The target is a bacterial archease domain-containing protein.

Target sequence (residues unprefixed below): MDYRFVDHTGDFALEVEAADPEAAVEATARGLLHLLTDAPESVREVETRPITLEALDGASLLVELGNELLYLFEAEGFLWSRLVLTPGGPSPMEGALEGTLHGEPFDPSRHPIARPFKAVTHHGALLRSDAAGTEARIIVDL

Starting antibody Fv (heavy chain H:, light chain L:, each numbered sequentially): VH: EVQLQESGAELVRPGTSVKMSCKAAGYTFERYIMGWVKQRPGHGLEWIGDIVALFSFINYNEKFKGKATLTADTSSSTAYMQLSSLTSEDSALYYCARAGDGFFTGFAYWGQGTLVTVSA VL: DIVMTQSPASLSASVGETVTITCRASENIRERLTWYQQKQGKSPQLLVYNADNLAEGVPSRFSGSGSGTQFSLKINSLQPEDFGSYYCQHLRNGKFTFGTGTKLEIK

The two are predicted to dock like this:
């Protein structure tokens, strides 16, 4: 697994390690699904939705991504399985992304929700990249 | 205070399985990483895997996939490890260990170890 | 996989001496390096996390340093209770691999 869950003073940190910033962003989306449900594999990839986000920096971009995914689930009933960033698109390190979400409409009879969360917060958010690879972290308010 | 109490020593035959336990106290069991570590004489420490019970989130060292199975029971605050298809190479002292507070702090609290002896 | 090599494998020293144990990672692990002490017949104990932060209750004669691929644990003015085995551990790529170990023995 390229992500881990770590206790953070009553909230949870989702921590990611990946080869590059794009992979770290994509893994953050997978980790957030696993936080939401104990059965992330239950989400079929039968529908796609474009996603474009801009933020002040890479850490803020991760926060905006998490809250956008939560919005799509809660307000529009779309449950993501995978994020695929557009090759050659804007750099997450500069606070931008362009990509495609793969998933399906939420179905309560097929998609167990174990841990609904309220928000992703800016506190402790991190996106760091160097020759050793990329690290990402977000704090999720349960 | 954090306390980890492991189950007692096991004497078992090759080809069988053994299941050991680690009972936790003094913290919210299901929220923390609980790891398992093998120590054979002369071989140092080996990380087997870890579990976060709240998420049923399990990571294994590839060397121990198929050998070790990690589970947890939140209602009793107990982590379990089962070792299958035992051989003499599985004779070792097995620790449970809880991660520290905060990010990537390593294993801050350790059980006393469960000695497993596999003999014909 | 990232290989963690400690040196020396064993070391003899007298009470009051200063010793340095090293740990080398085969790949850059940034500061994600932890040190443990294991006294004979006891469970391991956390000494240092994130390369240079002392765990609670660890005497100030212990210090960790390094980043990237090269790390050291220094023990000033050795005490009788410091003899035992020392292990480093990396915390990269979702793995918690231990080093090969260093046995510190009384001379």
């Amino acid at each position: 697994m390229d992500y881990r869950f770590v206790d953070h003073t009553g909230d949870f940190a989702l921590e990611v390690e990946a080869a590059d910033p794009e992979a770290a962003v994509e893994a953050t989306a997978r980790g957030l699904l696993h936080l939401l449900t104990d059965a992330p594999e239950s989400v079929r990839e039968v529908e796609t939705r474009p996603i474009t986000l801009e933020a002040l920096d890479g850490a803020s971009l991760l926060v905006e991504l998490g809250n956008e995914l939560l919005y799509l689930f809660e307000a529009e009933g779309f449950l993501w399985s995978r994020l695929v960033l557009t090759p050659g698109g804007p750099s997450p390190m500069e606070g931008a992304l362009e990509g495609t979400l793969h998933g399906e409409p939420f179905d309560p009879s097929r998609h167990p929700i174990a841990r609904p969360f309220k928000a992703v917060t800016h506190h402790g958010a991190l996106l760091r990249s160097d020759a050793a690879g990329t690290e990402a972290r977000i704090i999720v308010d349960l | 205070e954090v306390q980890l109490q492991e189950s007692g020593a096991e004497l078992v035959r090759p080809g069988t399985s053994v299941k050991m336990s680690c009972k936790a106290a003094g913290y919210t069991f299901e929220r923390y990483i609980m790891g398992w570590v093998k120590q054979r004489p002369g071989h140092g420490l080996e990380w087997i895997g870890d579990i976060v019970a709240l998420f049923s989130f399990i990571n294994y060292n590839e060397k121990f996939k198929g050998k070790a199975t990690l589970t947890a029971d939140t209602s009793s605050s107990t982590a379990y490890m089962q070792l299958s298809s035992l051989t003499s190479e599985d004779s070792a002292l097995y620790y449970c260990a809880r991660a520290g507070d905060g990010f990537f702090t390593g294993f801050a609290y350790w059980g006393q170890g469960t000695l497993v002896t596999v003999s014909a | 996989d990232i290989v963690m090599t400690q040196s020396p494998a064993s070391l003899s020293a007298s009470v009051g001496e200063t010793v340095t144990i090293t740990c080398r990672a085969s790949e850059n692990i940034r500061e994600r390096l932890t040190w443990y002490q294991q006294k004979q017949g006891k469970s391991p104990q956390l000494l240092v996390y994130n390369a240079d932060n002392l765990a609670e209750g660890v005497p100030s004669r212990f210090s960790g340093s390094g980043s990237g691929t090269q790390f050291s644990l220094k023990i000033n003015s050795l005490q009788p209770e410091d003899f035992g085995s020392y292990y480093c551990q990396h915390l990269r790529n979702g793995k918690f691999t231990f080093g090969t170990g260093t046995k510190l023995e009384i001379k």

All structures and outcomes here are computed predictions, and real binding may differ.

Q: Predict how complex formation responds to H:phenylalanine 103 to glutamate, H:phenylalanine 104 to tyrosine and L:asparagine 93 to phenylalanine. In CDR-H3, H:Phe103 packs against His8, Glu15 and Arg137, and H:Phe104 grazes Glu15. L:Asn93 in CDR-L3 makes a backbone hydrogen bond to Glu17.

A: Complex formation is predicted to be favoured, and this mutant becomes the baseline. H:Glu103 forms a salt bridge with Arg137, plausibly outweighing its closeness to the like-charged Glu15. L:Phe93 adds packing against Glu17, while H:Tyr104 makes only glancing contact. No mutation can be credited alone.

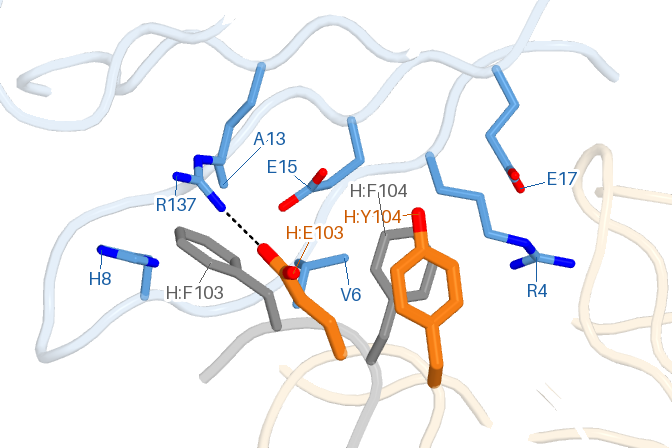
H:Phe103 to glutamate and H:Phe104 to tyrosine near Glu15 and Arg137, with old side chains gray, new ones orange and target residues blue. Throughout, dashed lines are the polar contacts of just the one model drawn; the text goes by what most predictions agree on, which may be fewer bonds.

Q: What is expected of H:valine 52 to leucine, L:phenylalanine 93 to asparagine, L:glycine 94 to isoleucine and L:phenylalanine 96 to tyrosine? H:Val52 brushes Phe5, L:Phe93 contacts Glu17, and Arg4 meets the L:Gly94 backbone and L:Phe96 ring.

A: Binding is likely comparable to the baseline, which stays. H:Leu52 packs against Phe5 and Phe12, L:Ile94 covers Met1 through Arg4, and L:Tyr96 hydrogen-bonds to Arg4. Losing the Glu17 contacts at L:93 and the H:Arg31 salt bridge to Asp7 may cancel these gains.

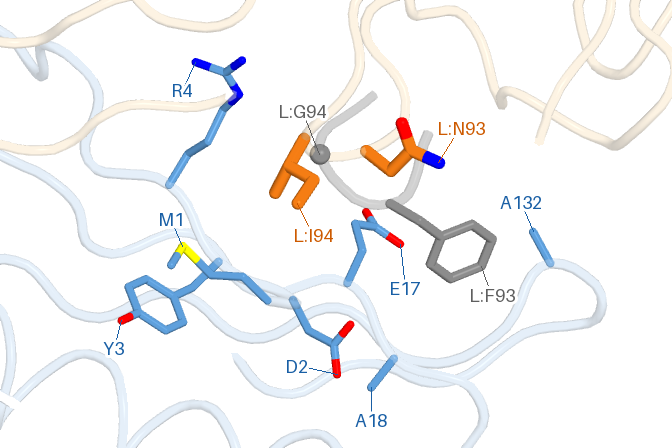
L:Gly94 to isoleucine and L:Phe93 to asparagine, with Met1 through Arg4 and Glu17.

Q: Are H:leucine 54 to arginine, L:isoleucine 29 to valine and L:glycine 94 to valine a help or a liability? H:Leu54 touches Phe12 and hydrogen-bonds to Arg115 through its backbone, as L:Gly94 does to Arg4. L:Ile29 has no stable contact.

A: They are a predicted liability. L:Val94 adds contact with Asp2, and L:Val29 stays off the target. H:Arg54 keeps Phe12 but loses the Arg115 bond, perhaps because the positive charges repel.

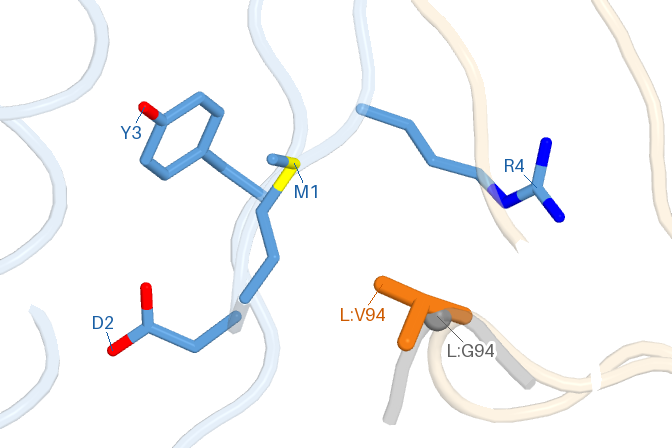
L:Gly94 to valine beside Met1 through Arg4.

Q: Does binding survive H:serine 56 to asparagine, H:phenylalanine 57 to methionine and L:phenylalanine 96 to tyrosine intact? In CDR-H2, H:Ser56 touches Asp38 and H:Phe57 lies against Met1, Tyr3, Arg4, Phe5 and His34. L:Phe96 meets Arg4.

A: No, it is predicted to be impaired. H:Asn56 leaves Asp38, and L:Tyr96 only packs against Arg4. H:Met57 keeps the same neighbours, but a flexible chain may fit them less well than a flat ring.

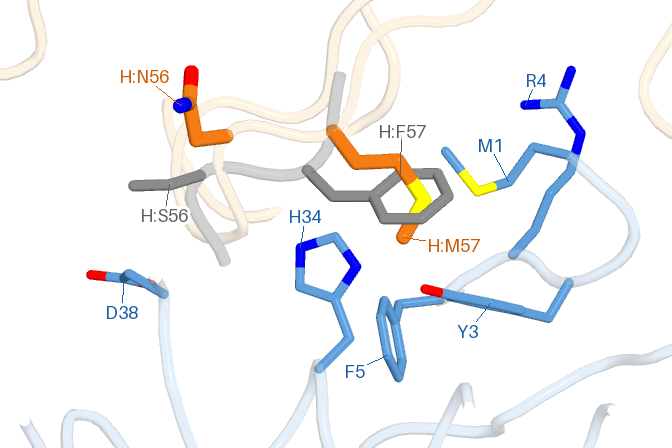
H:Phe57 to methionine and H:Ser56 to asparagine, with Tyr3, Phe5, His34 and Asp38.

Q: Where does a mutant with H:aspartate 50 to glycine, H:phenylalanine 57 to leucine, L:lysine 95 to glutamate and L:phenylalanine 96 to tyrosine rank? H:Asp50 forms a salt bridge with Arg4, which H:Phe57 and L:Phe96 also touch. L:Lys95 has no lasting contact.

A: Its predicted rank is far below the baseline. The salt bridge disappears, H:Leu57 retains only Met1 and Phe5, and L:Glu95 finds no partner. A hydrogen bond from L:Tyr96 apparently cannot make up for the charge and packing lost around Arg4.

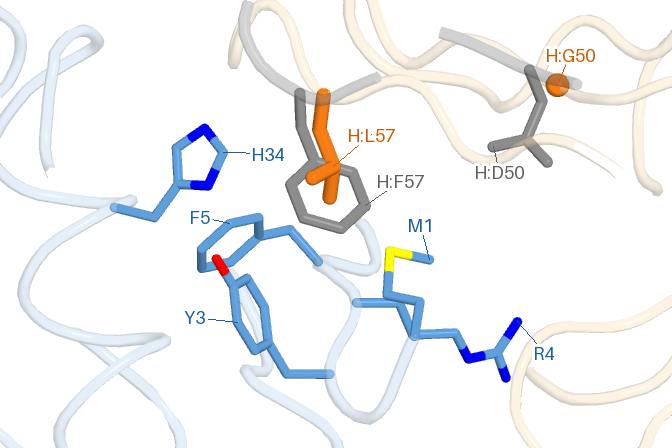
H:Phe57 to leucine and H:Asp50 to glycine, with Met1, Arg4, Phe5 and His34.

Q: What happens to binding with H:phenylalanine 55 to tryptophan, H:phenylalanine 57 to valine and L:arginine 92 to isoleucine? H:Phe55 nestles among Phe5, Phe12, Leu35, Arg115 and Leu142. H:Phe57 covers the target's N-terminal segment, and L:Arg92 bonds to Glu17 and the Ala132 backbone.

A: Predicted binding decreases sharply. No reliable arrangement emerges, so the new contacts are unknown. Resizing both rings while removing a salt bridge may disturb too much at once.

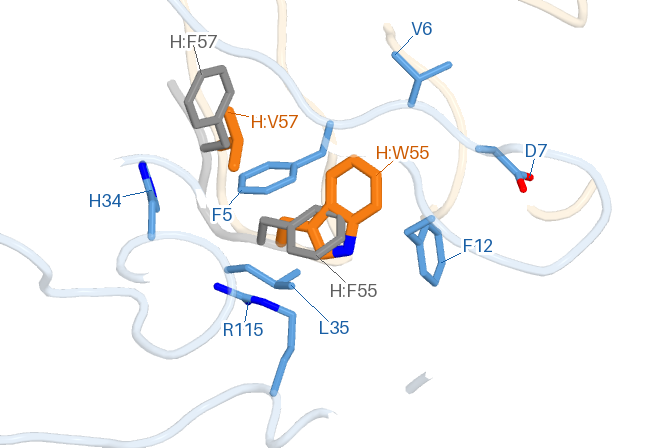
H:Phe55 to tryptophan and H:Phe57 to valine, with Phe5, Phe12, His34 and Leu35.

Q: Predict the effect of H:phenylalanine 55 to tryptophan, H:phenylalanine 57 to leucine and L:arginine 32 to glycine. The rings flank Phe5, and L:Arg32 in CDR-L1 forms salt bridges with Glu17 and Glu135.

A: Complex formation is predicted to be strongly disfavoured. H:Trp55 keeps most of its pocket, but H:Leu57 loses Tyr3 and Arg4, and L:Gly32 touches nothing. Thinner packing and an abandoned acidic patch probably both contribute.

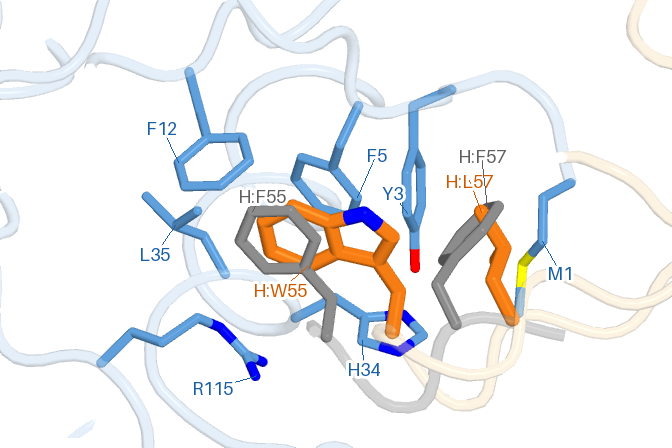
H:Phe55 to tryptophan and H:Phe57 to leucine, with Tyr3, Phe5, Phe12 and His34.

Q: Report the expected outcome of H:arginine 31 to histidine, H:aspartate 50 to glutamine, H:phenylalanine 57 to leucine and L:glycine 94 to tyrosine. H:Arg31 in CDR-H1 pairs with Asp7 and contacts Gly10 and Phe12. The others all meet Arg4.

A: Binding is likely much impaired, and the model cannot place the antibody with confidence. One possible cause is that Arg4 loses its countercharge just as its other neighbours change shape.

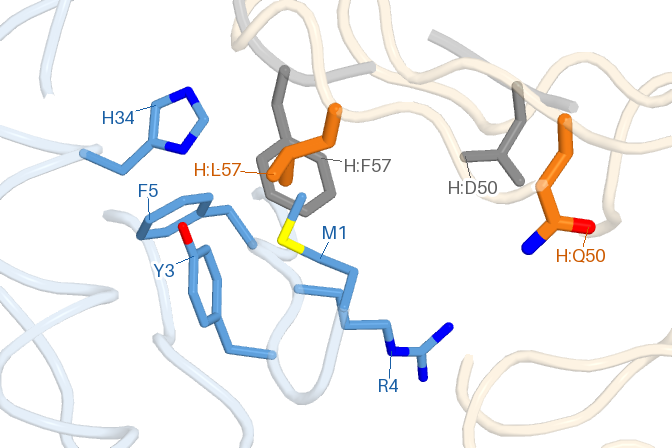
H:Phe57 to leucine and H:Asp50 to glutamine, with Tyr3, Arg4, Phe5 and His34.

Q: Do H:tyrosine 32 to leucine, H:phenylalanine 55 to leucine and H:phenylalanine 57 to leucine improve binding or hinder it? H:Tyr32 skims Asp7, while both phenylalanines pack against Phe5 and its surroundings.

A: They are expected to hinder it. H:Leu32 packs against Asp7 and H:Leu55 gains a backbone bond to His34, but H:Leu55 loses Leu142 and H:Leu57 loses Arg4 and Phe5. Hydrophobicity alone seems insufficient here without the rings' breadth.

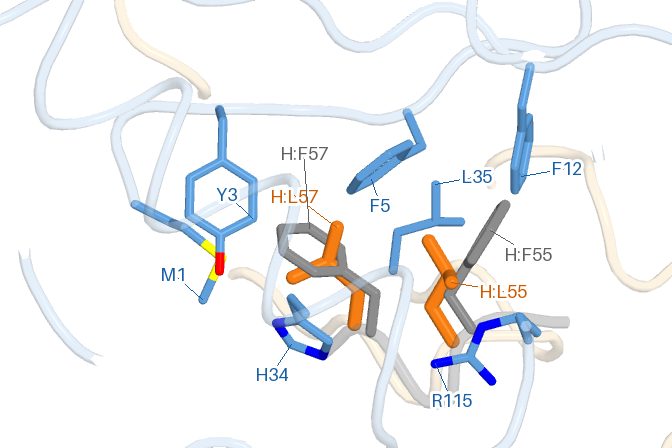
H:Phe55 and H:Phe57 to leucine, with Phe5, Phe12, His34 and Leu35.

Q: Do H:phenylalanine 55 to glutamate, L:leucine 91 to isoleucine, L:phenylalanine 93 to aspartate and L:phenylalanine 96 to tyrosine leave binding intact? H:Phe55 occupies the Phe12 pocket, L:Leu91 grazes Glu17, L:Phe93 rests on Glu17, and L:Phe96 meets Arg4.

A: No, predicted binding suffers badly, with no dependable structure to inspect. Glutamate would put a charge in a largely hydrophobic pocket, and aspartate could repel Glu17.

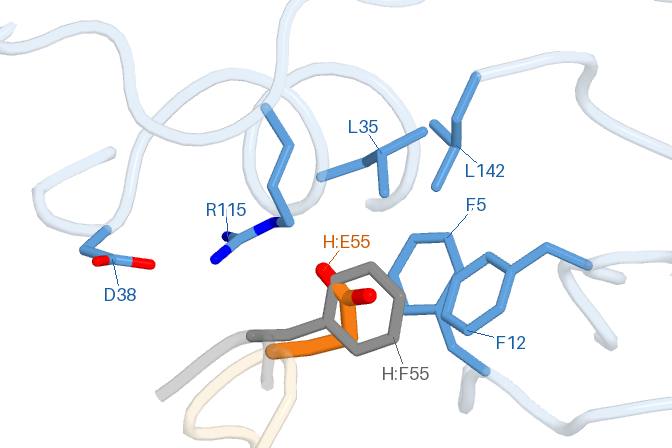
H:Phe55 to glutamate, with Phe5, Phe12, Leu35 and Arg115.

Q: How does a mutant with H:leucine 54 to tyrosine, H:glycine 102 to asparagine, L:arginine 92 to phenylalanine and L:phenylalanine 93 to asparagine rank? H:Leu54 contacts Phe12 and Arg115, H:Gly102 brushes Val6, and both light-chain residues engage Glu17.

A: It is predicted to be level with the baseline, which is kept. H:Tyr54 spreads across Phe12, Arg115 and Leu142, while the asparagines contribute little contact. L:Phe92 packs against Glu17 and Ala132, and L:Arg30 picks up a Glu17 salt bridge, perhaps compensating for the one removed.

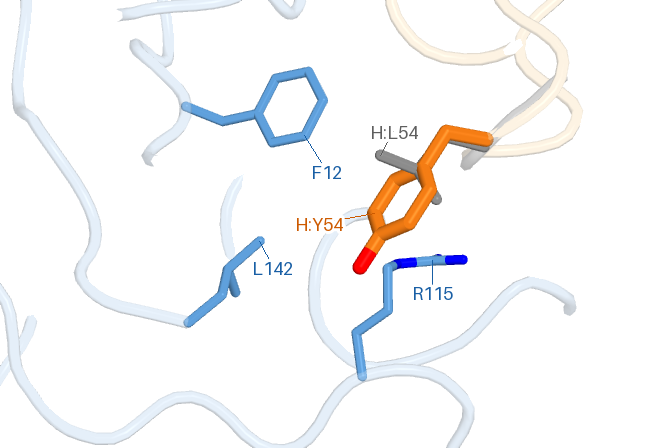
H:Leu54 to tyrosine beside Phe12, Arg115 and Leu142.

Q: Suppose we introduce H:asparagine 59 to glutamine, H:glutamate 103 to arginine, L:arginine 30 to tyrosine and L:phenylalanine 96 to glutamate. H:Glu103 pairs with Arg137, and L:Arg30 with Asp130 and Glu135. H:Asn59 grazes Arg4, where L:Phe96 packs. What happens?

A: Predicted binding falls steeply, and the docking is uncertain. H:Arg103 would confront Arg137 with a like charge, and L:Tyr30 cannot form salt bridges, so broken charge pairing is a reasonable suspect.

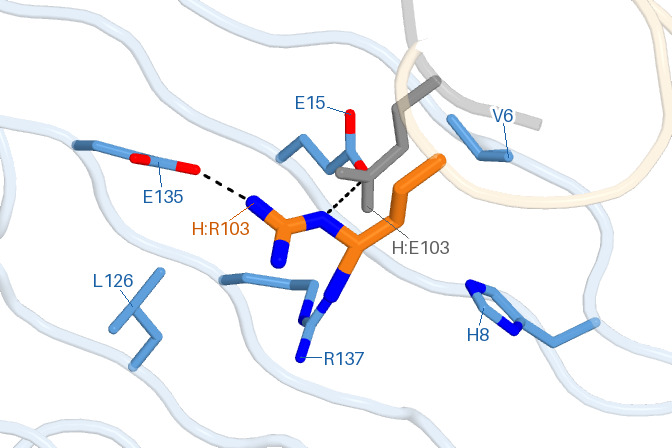
H:Glu103 to arginine, with His8, Glu15 and Arg137.

Q: Predict the result of H:phenylalanine 55 to tyrosine, H:phenylalanine 57 to isoleucine and L:arginine 92 to glutamine. The rings sit on either side of Phe5, and L:Arg92 pairs with Glu17.

A: Complex formation is predicted to be heavily disfavoured, leaving no trustworthy contacts. A hydroxyl may be awkward to bury at H:55, but the lost ring at H:57 and lost charge at L:92 could matter as much.

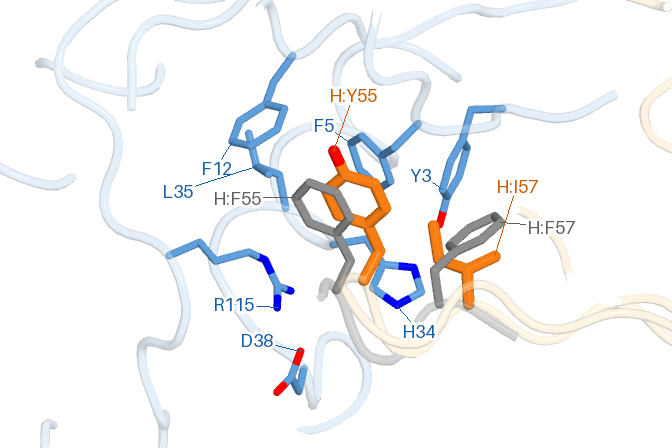
H:Phe55 to tyrosine and H:Phe57 to isoleucine, with Phe5, Phe12, His34 and Leu35.

Q: What is expected of H:serine 56 to asparagine, L:arginine 92 to tryptophan and L:glycine 94 to tryptophan? H:Ser56 touches Asp38, L:Arg92 bonds to Glu17 and Ala132, and the L:Gly94 backbone bonds to Arg4.

A: Binding is likely far weaker than the baseline's. H:Asn56 again leaves Asp38. L:Trp92 packs against Glu17 and Ala132, and L:Trp94 against Met1 through Arg4, but the polar bonds at both positions vanish. Such bulk may hold CDR-L3 out of hydrogen-bonding position.

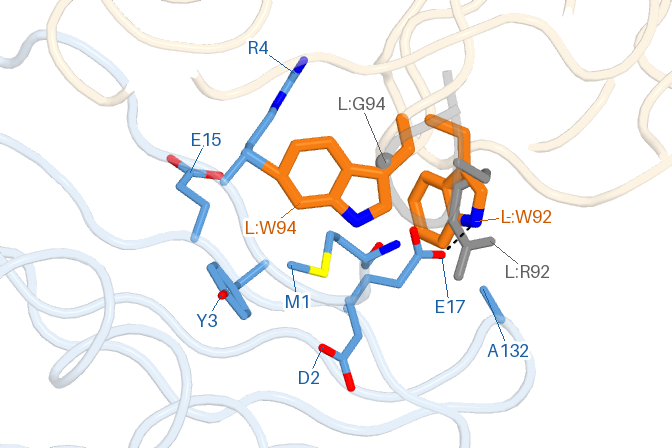
L:Gly94 and L:Arg92 to tryptophan, with Met1 through Arg4, Glu17 and Ala132.

Q: Are H:asparagine 59 to threonine, H:glycine 102 to proline and L:asparagine 28 to lysine an asset or a liability? H:Asn59 skims Met1 and Arg4, H:Gly102 skims Val6, and L:Asn28 rests against Ala132.

A: They are predicted to be a severe liability, with no convincing complex. These modest contacts do not explain the loss, though proline might distort CDR-H3.

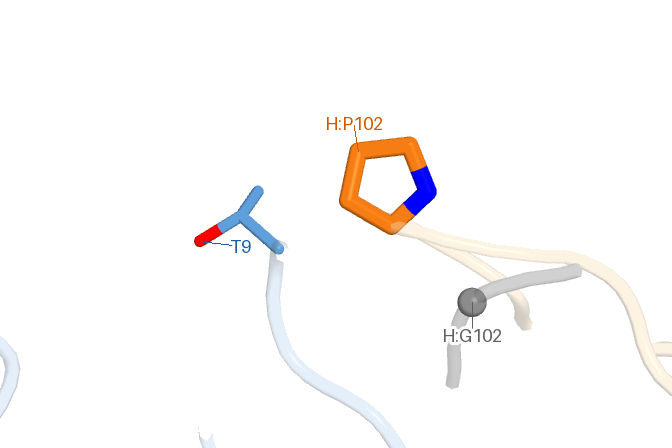
H:Gly102 to proline, with Thr9.

Q: Is binding preserved by H:valine 52 to leucine, H:aspartate 101 to threonine, L:glycine 94 to valine and L:phenylalanine 96 to tyrosine? H:Val52 brushes Phe5, H:Asp101 has no stable contact, and L:Gly94 and L:Phe96 meet Arg4.

A: Yes, and it is predicted to improve, making this the baseline. H:Leu52 packs against Phe5, and H:Thr101 grazes Asp7. L:Val94 covers Met1 through Arg4 while keeping its backbone bond, and L:Tyr96 hydrogen-bonds to Arg4. H:Gly102 gains a bond to Asp7, although H:Arg31 loses its salt bridge there. The similar second mutant only broke even, so retaining L:Phe93, adding H:Thr101 or using valine at L:94 may make the difference.

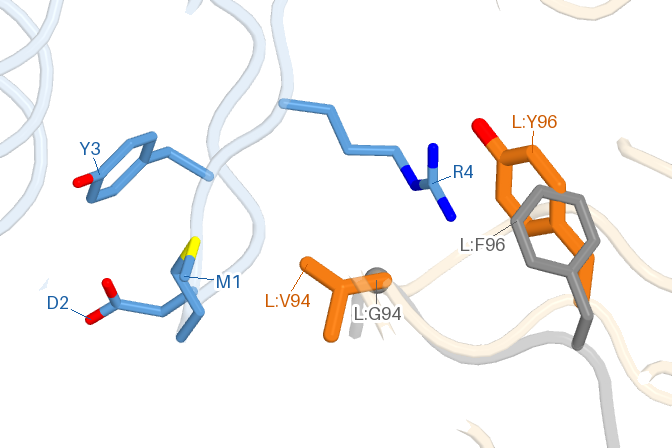
L:Gly94 to valine and L:Phe96 to tyrosine beside Met1 through Arg4.

Q: Where do H:glycine 102 to asparagine, L:arginine 30 to lysine and L:arginine 92 to phenylalanine rank the design? The H:Gly102 backbone bonds to Asp7, both arginines pair with Glu17, and L:Arg30 also reaches Asp130 and Glu135.

A: The prediction puts it far below the baseline. H:Asn102 loses Asp7, L:Phe92 makes only faint contact, and L:Lys30 keeps Asp130 and Glu135 but misses Glu17. H:Asn102 and L:Phe92 were tolerated in an earlier mutant where L:Arg30 reached Glu17, suggesting that lysine cannot provide the same cover.

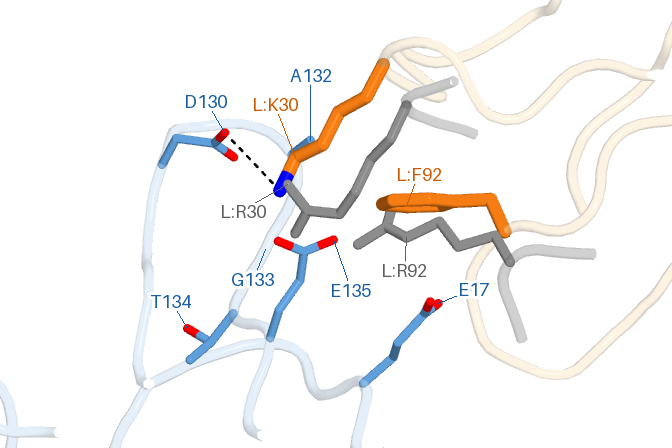
L:Arg30 to lysine and L:Arg92 to phenylalanine, with Glu17, Asp130, Ala132 and Glu135.

The best design carries H:Leu52, H:Thr101, H:Glu103, H:Tyr104, L:Phe93, L:Val94 and L:Tyr96. It has a confidently modelled interface and is predicted to bind far better than the start.

Its sequence: VH: EVQLQESGAELVRPGTSVKMSCKAAGYTFERYIMGWVKQRPGHGLEWIGDILALFSFINYNEKFKGKATLTADTSSSTAYMQLSSLTSEDSALYYCARAGTGEYTGFAYWGQGTLVTVSA VL: DIVMTQSPASLSASVGETVTITCRASENIRERLTWYQQKQGKSPQLLVYNADNLAEGVPSRFSGSGSGTQFSLKINSLQPEDFGSYYCQHLRFVKYTFGTGTKLEIK

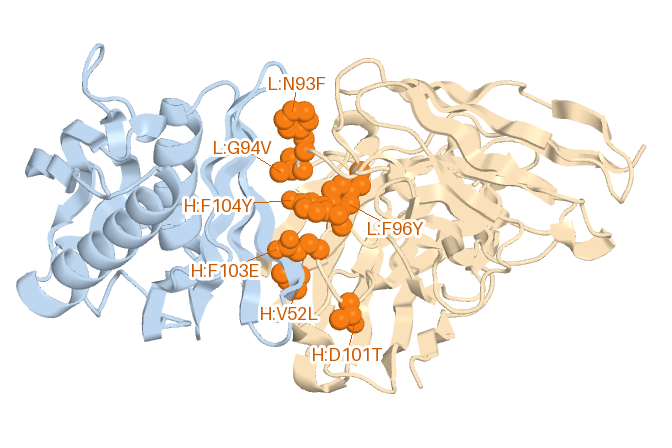
The whole final complex, with the target pale blue, the binder pale orange and side chains that differ from the start as orange spheres.

The predictions favour phenylalanines at H:55 and H:57 against the surface formed by Tyr3, Phe5, Phe12, His34 and Leu35, supported by leucines at H:52 and H:54. Every mutant replacing either ring fares worse, though none changes one alone. Arg4 is best served by aspartate at H:50, tyrosine at L:96 and a compact hydrophobic residue at L:94 that preserves the backbone bond.

They also favour matched charges: glutamate at H:103 for Arg137, and arginines at L:30, L:32 and L:92 for the acidic patch of Glu17, Asp130 and Glu135, with L:Phe93 packed against Glu17. Serine at H:56 and glycine at H:102 are worth keeping. The changes to avoid, judging from these combined mutations, are charge in the H:55 pocket, positive residues facing Arg115 or Arg137, large aromatics at L:94, and removing both L:Arg30 and L:Arg92.